The surface this nanobody covers, on a PE domain-containing protein from Mycobacterium, is made up of several strands, part of a helix and the loops beside them. Every structure and verdict here reflects how a prediction model sees the interface, and none comes from an experiment.

Target sequence: MSAGPIVIANGISLTPAPGWTLTNRGPNWVTLYNADSTARIQVEVKPAGGADILAELQADINRLTSTPTTGLTNVTNLTGPSVKARHGANFQQQASIDYTADISTQQGTIPVLGVFDELLNTSTLLSAFIDYREDGEASTHSADSGGMMINSML

Starting nanobody: QVQLQESGGGSVQPGGSLTLSCAASGYTFDQYASGWFRQAPGKENEGVAAIDNLGLYVTYADSVKGRFTISRDNAKDTVYLRMNSLKPEDTAIYYCASFEEGFTYNEEDFYWGQGTQVTVSS

Predicted complex (target, then binder):
């Protein structure tokens, strides 16, 4: 294996997909980009405010989109939220929303396609919030990479 | 010790241009987002522009979109604000800031410069 797990917080780790590298981190969060910087995953591990994973996902989306450095505008949910059970040691529920947005770059504004995910440990209420996104107009299909990295956290 | 040093301020006529620079030292500059804030006399501090740690994404206040451009050079540990089409209402002390790119935004945790004056008057 060419890349090993990255420890985020609270015993939670993420294994980078092939070609993905850690580009930034803090005490409970990490950011990774694919090789050509056309896709990004950012993960935060924290206590949930409660046991309702949809409420937690919406609160985390609101907090993220209020942060000045996100670069996201015109965030539009493409799908209603979905919730599914997961059989992981760390997390037993996952909620997801696909979204579109615009992102401002030094060369101009471009569209992005993304997924917001929440993972929840139903016993401890530890949660992980994940923002995965890629350049919508020029992106290669990177969805397998995002899913692979999320699955490595379970 | 962390230092942020602004330069490039001054006086210009309306419609003029200035470029501000902020040289960073004493920390790992390329792991932090950077931004410019301004405060006019008697007014609250206002965010003007921000740029992520890699220089890929930028954000602007509505009042400066299309006129101001933020950029950074991580090889020189420097962030810039190019200001075109300046108006009297842009008159303020401009402050450079550095901050973590996490999910929690708290201005008390930022590194701040000492400020540089920009004055736009005829």
């Amino acid at each position: 294996m060419s890349a090993g797990p990255i420890v985020i917080a609270n015993g939670i780790s993420l294994t980078p997909a092939p070609g993905w590298t850690l580009t930034n981190r803090g005490p409970n969060w990490v950011t990774l980009y694919n090789a050509d910087s056309t896709a990004r995953i950012q993960v935060e591990v924290k206590p949930a405010g409660g046991a309702d994973i949809l409420a937690e996902l919406q609160a985390d989306i609101n907090r993220l989109t209020s942060t000045p450095t996100t670069g996201l505008t015109n965030v539009t949910n493409l799908t209603g939220p979905s919730v599914k059970a997961r059989h992981g040691a760390n997390f037993q529920q996952q909620a997801s929303i696909d979204y579109t947005a615009d992102i401002s770059t030094q060369q101009g504004t471009i569209p992005v396609l993304g997924v917001f995910d929440e993972l929840l440990n139903t016993s401890t209420l530890l949660s992980a919030f994940i923002d995965y996104r890629e350049d919508g107009e020029a992106s290669t299909h990177s969805a397998d990479s995002g899913g692979m990295m999320i699955n490595s956290m379970l | 010790q962390v230092q942020l040093q602004e330069s490039g301020g001054g006086s210009v006529q309306p419609g003029g241009s200035l470029t501000l620079s902020c040289a960073a030292s004493g920390y790992t500059f390329d792991q932090y987002a950077s931004g410019w804030f301004r405060q006019a006399p008697g007014k609250e501090n206002e965010g003007v522009a921000a740029i992520d740690n890699l220089g890929l994404y930028v954000t602007y206040a509505d009042s400066v979109k299309g006129r101001f451009t933020i950029s950074r050079d991580n090889a020189k540990d420097t962030v810039y604000l190019r200001m075109n089409s300046l108006k009297p209402e842009d008159t303020a002390i401009y402050y450079c800031a550095s901050f973590e790119e996490g999910f929690t935004y708290n201005e008390e945790d930022f590194y701040w410069g000492q400020g540089t004056q920009v004055t736009v008057s005829s």

Numbering runs sequentially along each chain rather than following an antibody scheme. The binder's CDR2 lies against target T23, Y33 and I103 to Q106, while CDR3 reaches from target N24 and W29 across to the helix at R63 and L64. Each candidate is compared with the working design, the best one up to that point.

## Candidate 1: A33G/T104D/E108D

Binder A33 in CDR1 grazes target T69. In CDR3, T104 brushes target R63 and E108 has no lasting contact. The combination is predicted to be advantageous and becomes the working design.

D104 forms a salt bridge with target R63, despite the like charge of target E44 nearby, and binder Y105 picks up target T67. G33 and D108 make no steady contacts. The salt bridge is the likeliest explanation, though no edit is tested alone.

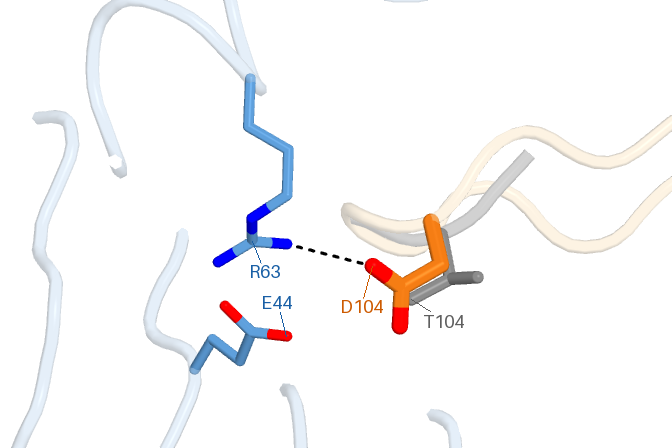
T104D beside target E44 and R63, with the old side chain gray, the new one orange and target residues blue. Dashes in these pictures mark polar contacts in a single prediction; the text follows the consensus of the predictions, so the two can differ.

## Candidate 2: D52G

Binder D52, in CDR2, makes only glancing contact with target Y33. Replacing it is predicted to be severely damaging.

G52 has no steady partner, but so small a loss hardly explains the result. Perhaps the aspartate supports the loop's shape, which a flexible glycine would loosen.

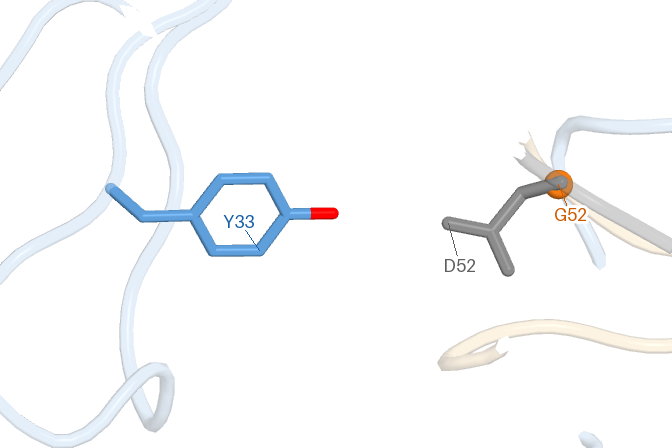
D52G next to target Y33.

## Candidate 3: E100M

In CDR3, E100 lightly touches target P27 and W29. Methionine here is predicted to be very damaging.

M100 makes no lasting contact, and its neighbors rearrange. Binder E101 loses its hydrogen bonds to target N24 and Q42, F103 leaves target V43, and D104 gains contact with target W29. This suggests that the acidic side chain helps position the loop.

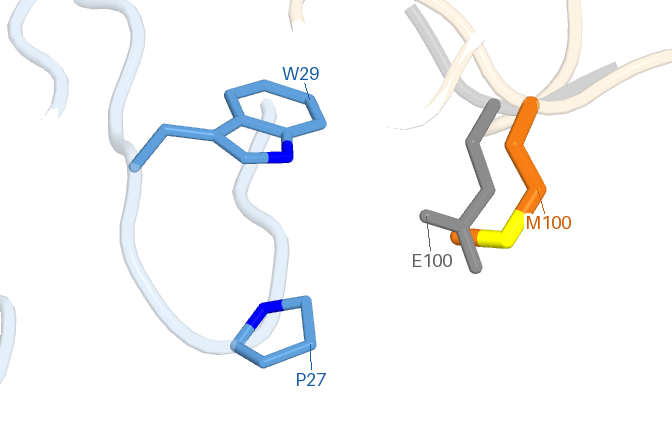
E100M with target P27 and W29.

## Candidate 4: Y57S/F103N/Y105N

Binder Y57 in CDR2 rests on target I103 and T105. In CDR3, F103 nestles among target W29, Q42, V43, E44, L64 and F129, with a backbone hydrogen bond to R63, while Y105 covers target T67 to T69. Swapping all three rings for small polar groups is predicted to be highly damaging.

The nanobody no longer has a reliable placement. Lost packing surface is a plausible cause, but this candidate cannot show which ring matters.

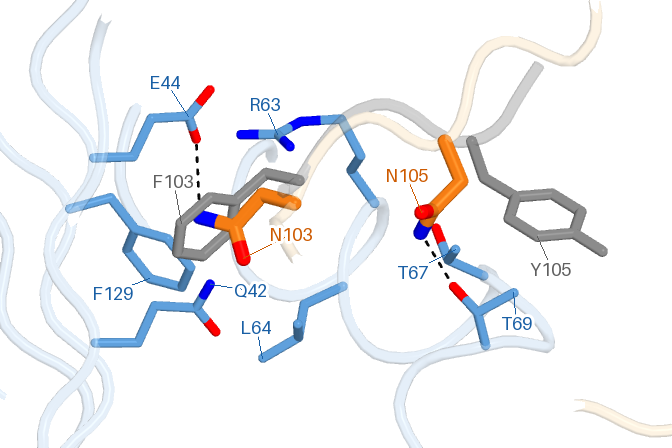
F103N and Y105N amid target Q42, E44, R63, L64, T67, T69 and F129.

## Candidate 5: F103N

Here only binder F103 changes, in its pocket between target W29, L64 and F129. This edit alone is predicted to be severely damaging.

Again no dependable pose emerges, so F103N could account for the previous result by itself. Asparagine is probably too small and polar for a pocket with aromatic and aliphatic walls.

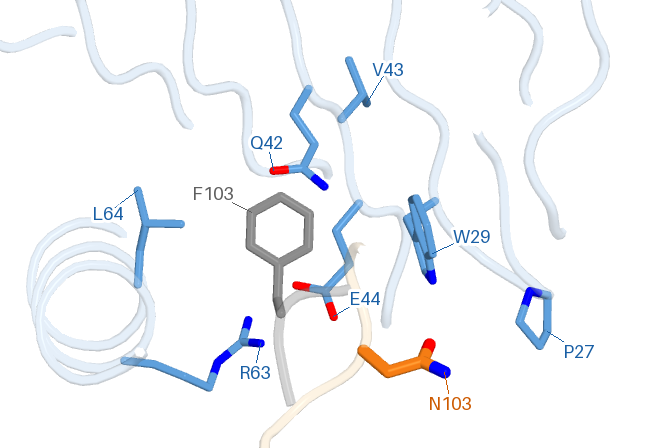
F103N, overlaid on the working design's pose, with target W29, Q42, V43, E44, R63 and L64.

## Candidate 6: E100D

Binder E100, which skims target P27 and W29, is shortened by one methylene and keeps its charge. The change is predicted to be advantageous, so it joins the working design.

D100 settles against target W29. Elsewhere, binder A50 meets target T69, and binder T59 hydrogen-bonds to the backbone of target G71. Taken with the methionine result, this suggests that a compact acid seats the loop best.

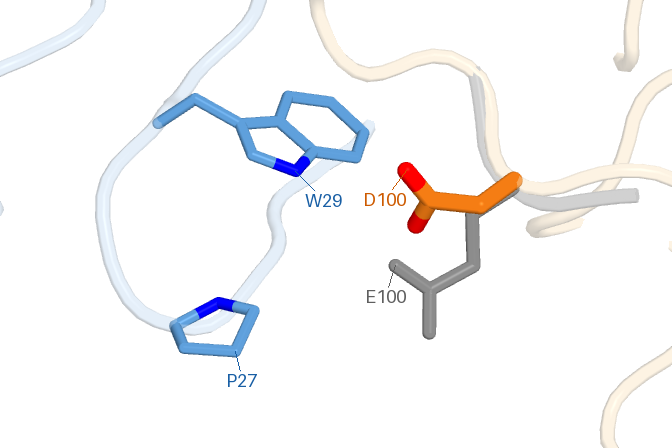
E100D beside target P27 and W29.

## Candidate 7: I51L/Y57W/Y105P

Binder I51 in CDR2 just reaches target Q106, Y57 lies against target Y33, I103 and T105, and Y105 leans on target T67 and P68. Together the edits are predicted to be strongly damaging.

The complex is too uncertain to read contacts from. Tryptophan may crowd the CDR2 interface, or proline may distort CDR3, but the effects cannot be separated.

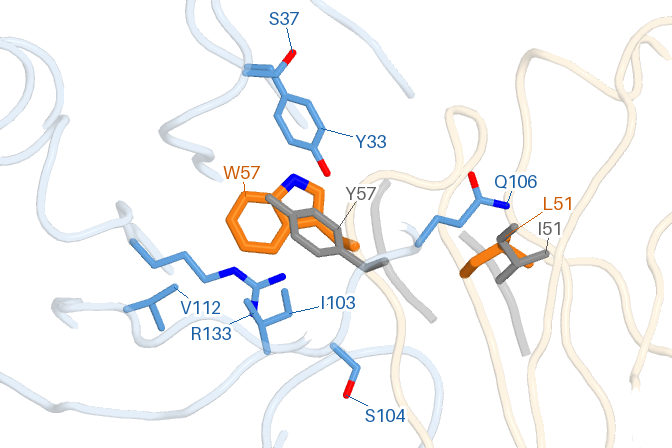
Y57W and I51L near target Y33, I103, S104, Q106 and R133.

## Candidate 8: Y32S/G55Q/L56V

Binder Y32 in CDR1 has no steady target partner. In CDR2, G55 makes a backbone hydrogen bond to target Q106, and L56 sits against target Y33. This set is predicted to be very damaging.

Q55 keeps the hydrogen bond and S32 stays out of contact, but V56 only skims target Y33 and S104 to Q106. Binder Y57 trades target Y33 and T105 for R40 and R133. Looser packing around target Y33 may be responsible, though any of the edits could contribute.

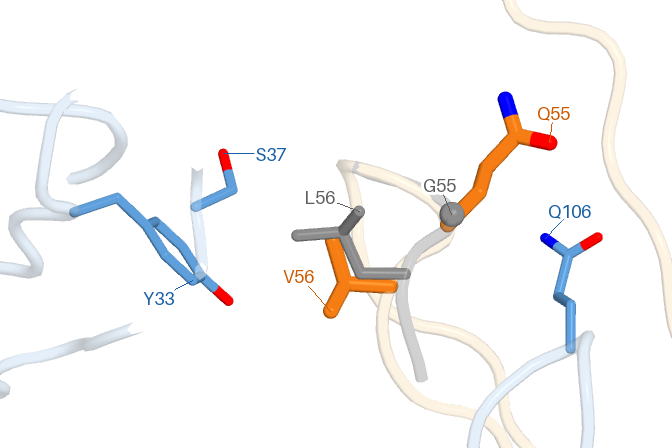
L56V and G55Q with target Y33, S37 and Q106.

## Candidate 9: G55I

Binder G55, whose backbone bonds to target Q106, now changes alone. The isoleucine is predicted to be severely damaging.

No convincing docking remains. Glycine can adopt backbone angles that strain a beta-branched residue, so this CDR2 turn may depend on it. The glutamine variant fits that idea without proving it.

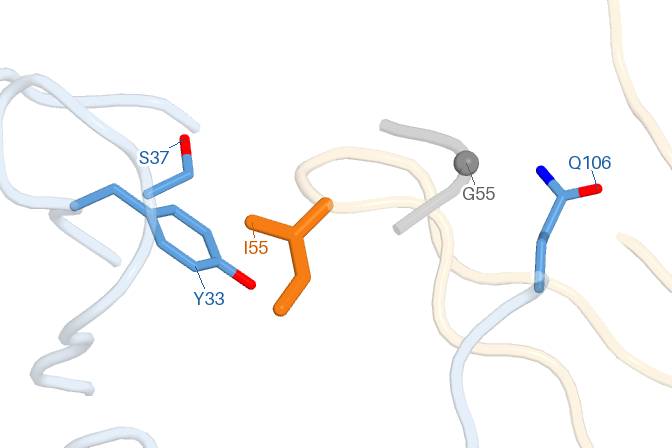
G55I, overlaid on the working design's pose, near target Y33, S37 and Q106.

## Candidate 10: G102F

G102, in CDR3, passes lightly over target W29 and Q42. Adding a phenyl ring is predicted to be highly damaging.

The binder's position becomes uncertain. There is probably little room for a side chain here, or the loop needs glycine's flexibility to deliver F103 into its pocket.

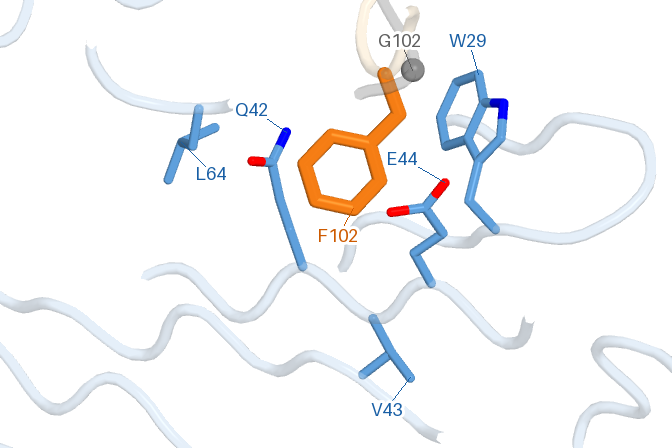
G102F among target W29, Q42, V43, E44 and L64.

## Candidate 11: E101W

Binder E101 hydrogen-bonds to target N24, lies along target W29 and makes a backbone hydrogen bond to target Q42. Tryptophan in its place is predicted to be very damaging.

No trustworthy pose results. The indole cannot accept hydrogen bonds as a carboxylate does, and its bulk may also push the loop away from target Q42.

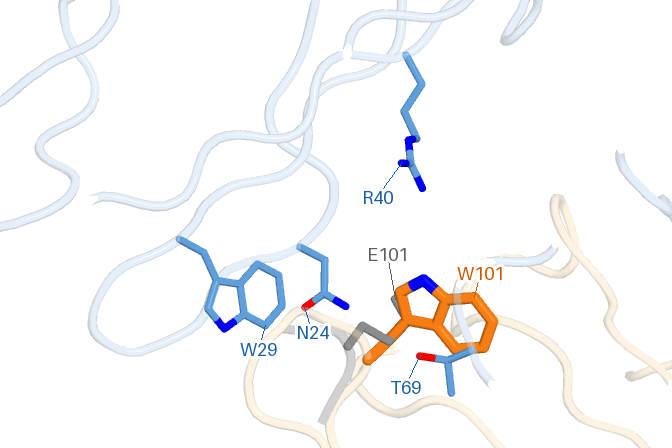
E101W with target N24, W29, R40 and T69.

## Candidate 12: Y57K

Binder Y57, in contact with target Y33, I103 and T105, becomes lysine. This is predicted to be damaging, though less so than the preceding edit.

K57 retains only target I103. The lost contacts may matter, but so may placing a flexible, positively charged side chain near target R133.

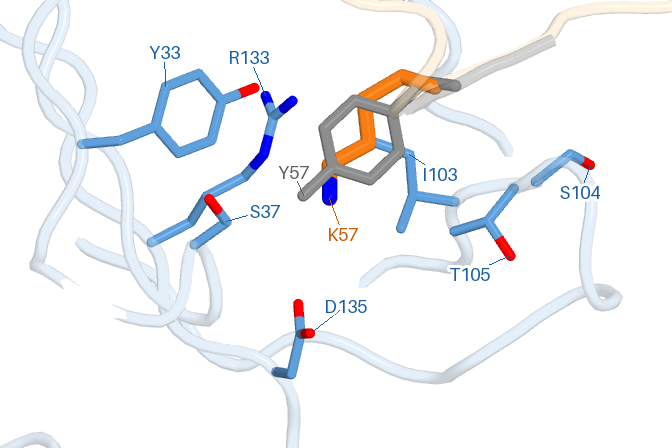
Y57K near target Y33, I103, T105, R133 and D135.

## Candidate 13: Y57M/E101H/Y105K

These edits replace binder Y57 (against target Y33, I103 and T105), E101 (against target N24, W29 and Q42) and Y105 (against target T67 and P68). The trio is predicted to be strongly damaging.

The nanobody finds no settled orientation. Losing the glutamate is a reasonable suspect given E101W, but the other edits may share the blame.

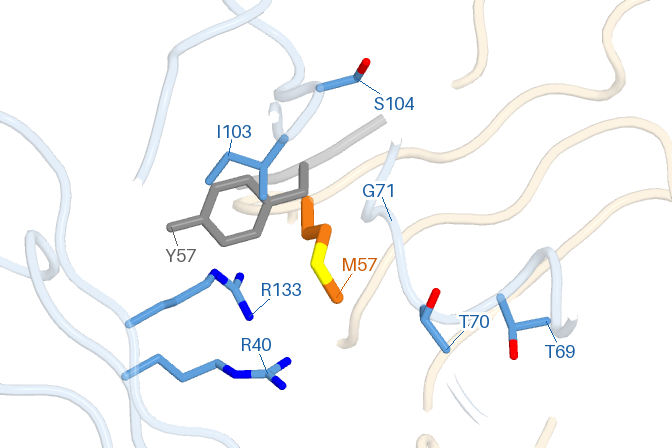
Y57M with target R40, T70, G71, I103, S104 and R133.

## Candidate 14: I51L/L54E/G102V

Binder I51 grazes target Q106, L54 in CDR2 presses against target T23 and Y33, and G102 brushes target W29 and Q42. Changing all three is predicted to be severely damaging.

Contacts cannot be assigned with confidence. Glutamate puts a charge where leucine met an aromatic ring, and valine adds bulk where phenylalanine was already disfavored. Either could be enough, and I51L is never tested alone.

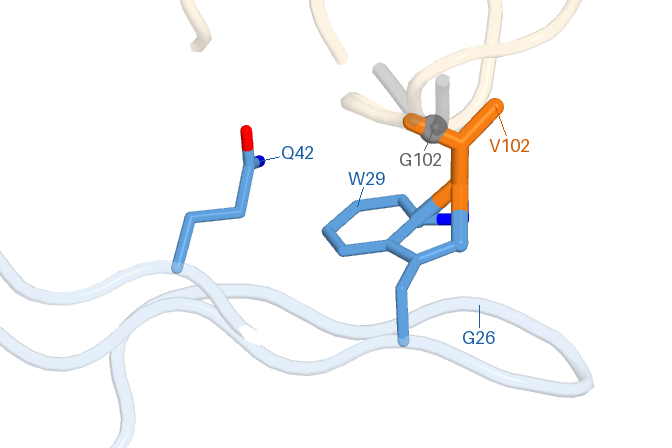
G102V beside target G26, W29 and Q42.

## Candidate 15: F103P

Binder F103, which spans the pocket from target W29 and E44 to L64 and F129, becomes proline. The substitution is predicted to be highly damaging.

P103 keeps target W29, E44 and the backbone bond to R63, but misses Q42, V43, L64 and F129. Binder D100 also loses target W29. Apparently a nonpolar residue is not enough unless it fills the pocket.

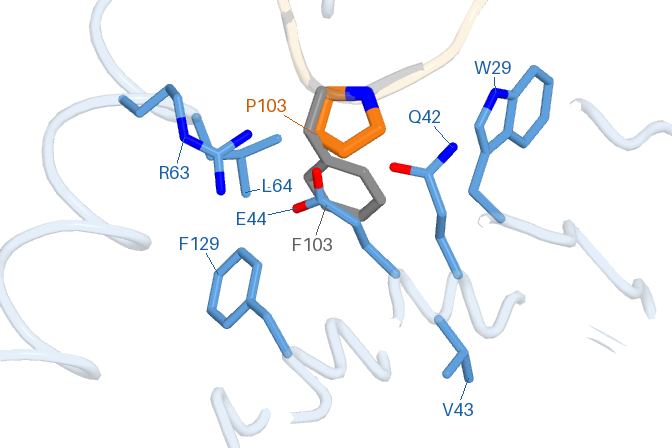
P103 replacing F103 among target W29, Q42, V43, E44, R63, L64 and F129.

## Candidate 16: V58L/T59V/Y105S

In CDR2, V58 pairs backbone to backbone with target S104 and touches T105, while T59 hydrogen-bonds to the backbone of target G71. Binder Y105 rests on target T67 and P68. The group is predicted to be damaging, although not drastically.

L58 keeps the pairing and adds target Q106, but V59 has no hydroxyl for the G71 bond and S105 only grazes target T67. Binder A50, G55 and Y57 also lose contacts. A weaker hold on the target's T67 to G71 loop probably outweighs the gains, which include a bond from binder N53 to target T23.

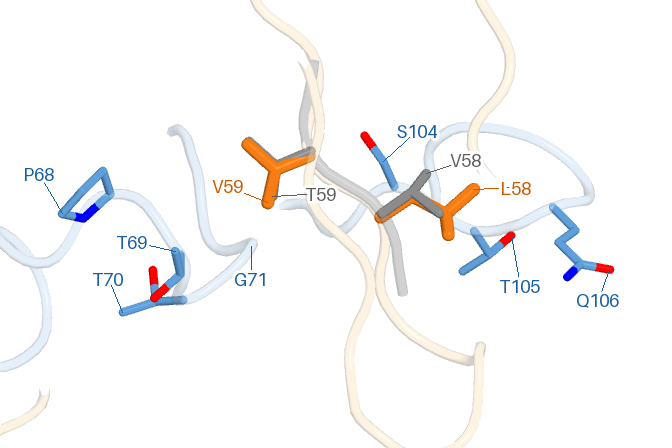
V58L and T59V with target P68 to G71 and S104 to Q106.

## Candidate 17: V58T/F103W/D104W

Binder V58 pairs with target S104, F103 occupies the pocket by target L64 and F129, and D104 forms the salt bridge to target R63. This combination is predicted to be very damaging.

No reliable arrangement is found. Adjacent tryptophans may overfill the site, and W104 cannot make the salt bridge. Whether the pocket would accept W103 alone remains open.

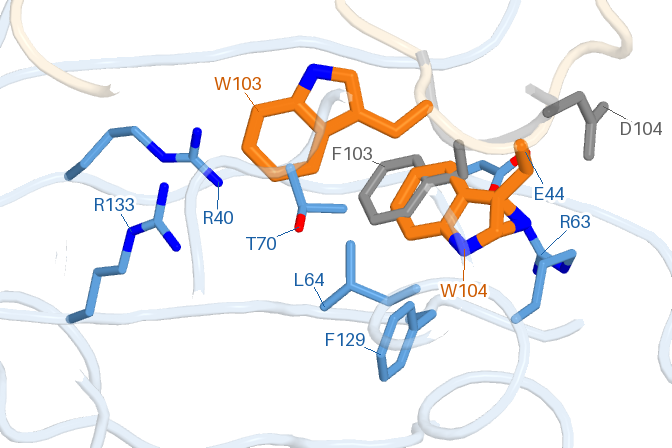
F103W and D104W near target E44, R63, L64 and F129.

## Candidate 18: Y57T/F99Y

Binder Y57 contacts target Y33, I103 and T105, and F99 in CDR3 lies against target T69. The pair is predicted to be advantageous and is carried forward.

T57 keeps only target I103, and Y99 stays on target T69. Binder N53 gains a hydrogen bond to the backbone of target T23, while F103 loses target V43. The contacts do not clearly explain the gain, and neither edit can be credited alone. Since T57 keeps the same partner as K57, lysine's charge or length looks a likelier problem than the missing ring.

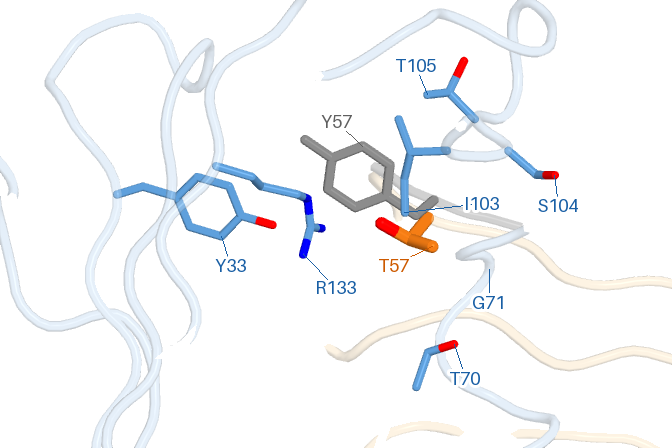
Y57T with target Y33, I103, S104, T105 and R133.

## What this target wants

The best design is candidate 18, which carries A33G/Y57T/F99Y/E100D/T104D/E108D. It is predicted to be far better than the start, with a confidently modelled interface.

Final nanobody: QVQLQESGGGSVQPGGSLTLSCAASGYTFDQYGSGWFRQAPGKENEGVAAIDNLGLTVTYADSVKGRFTISRDNAKDTVYLRMNSLKPEDTAIYYCASYDEGFDYNEDDFYWGQGTQVTVSS

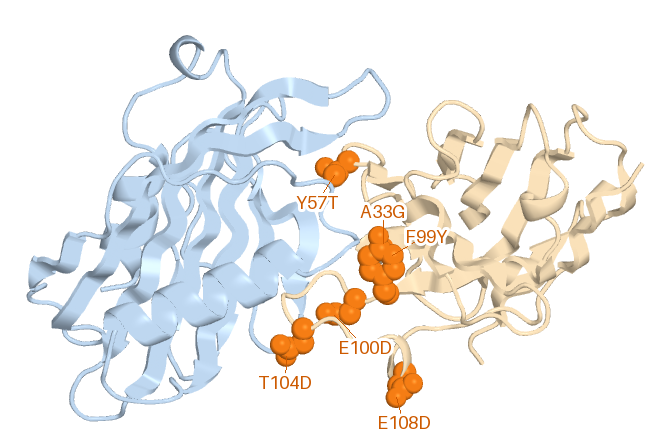
The final complex, with the target pale blue, the binder pale orange and side chains that differ from the start as orange spheres.

In the binder's CDR3, the predictions favor a phenylalanine at 103 reaching target L64 and F129, preceded by glycine at 102. Acidic residues suit the surrounding positions: D100 against target W29, E101 bonding to target N24 and, less certainly, D104 paired with target R63. The aromatic binder residues at 99 and 105 cover target T67 to T69, though neither is tested alone.

In CDR2, they favor keeping D52 and G55, which probably shape the loop. The best design also retains leucines at 54 and 56 against target Y33, the V58 backbone pairing with target S104, and the T59 bond to target G71. Binder position 57 can be a small, neutral threonine, at least alongside Y99.

The changes to avoid, according to the predictions, are bulk at either of these glycines, a small residue at 103, hydrophobic replacements for the acids at 100 and 101, and lysine at 57. Light contact is no sign that a residue is free to change, as binder positions 52, 100 and 102 all show.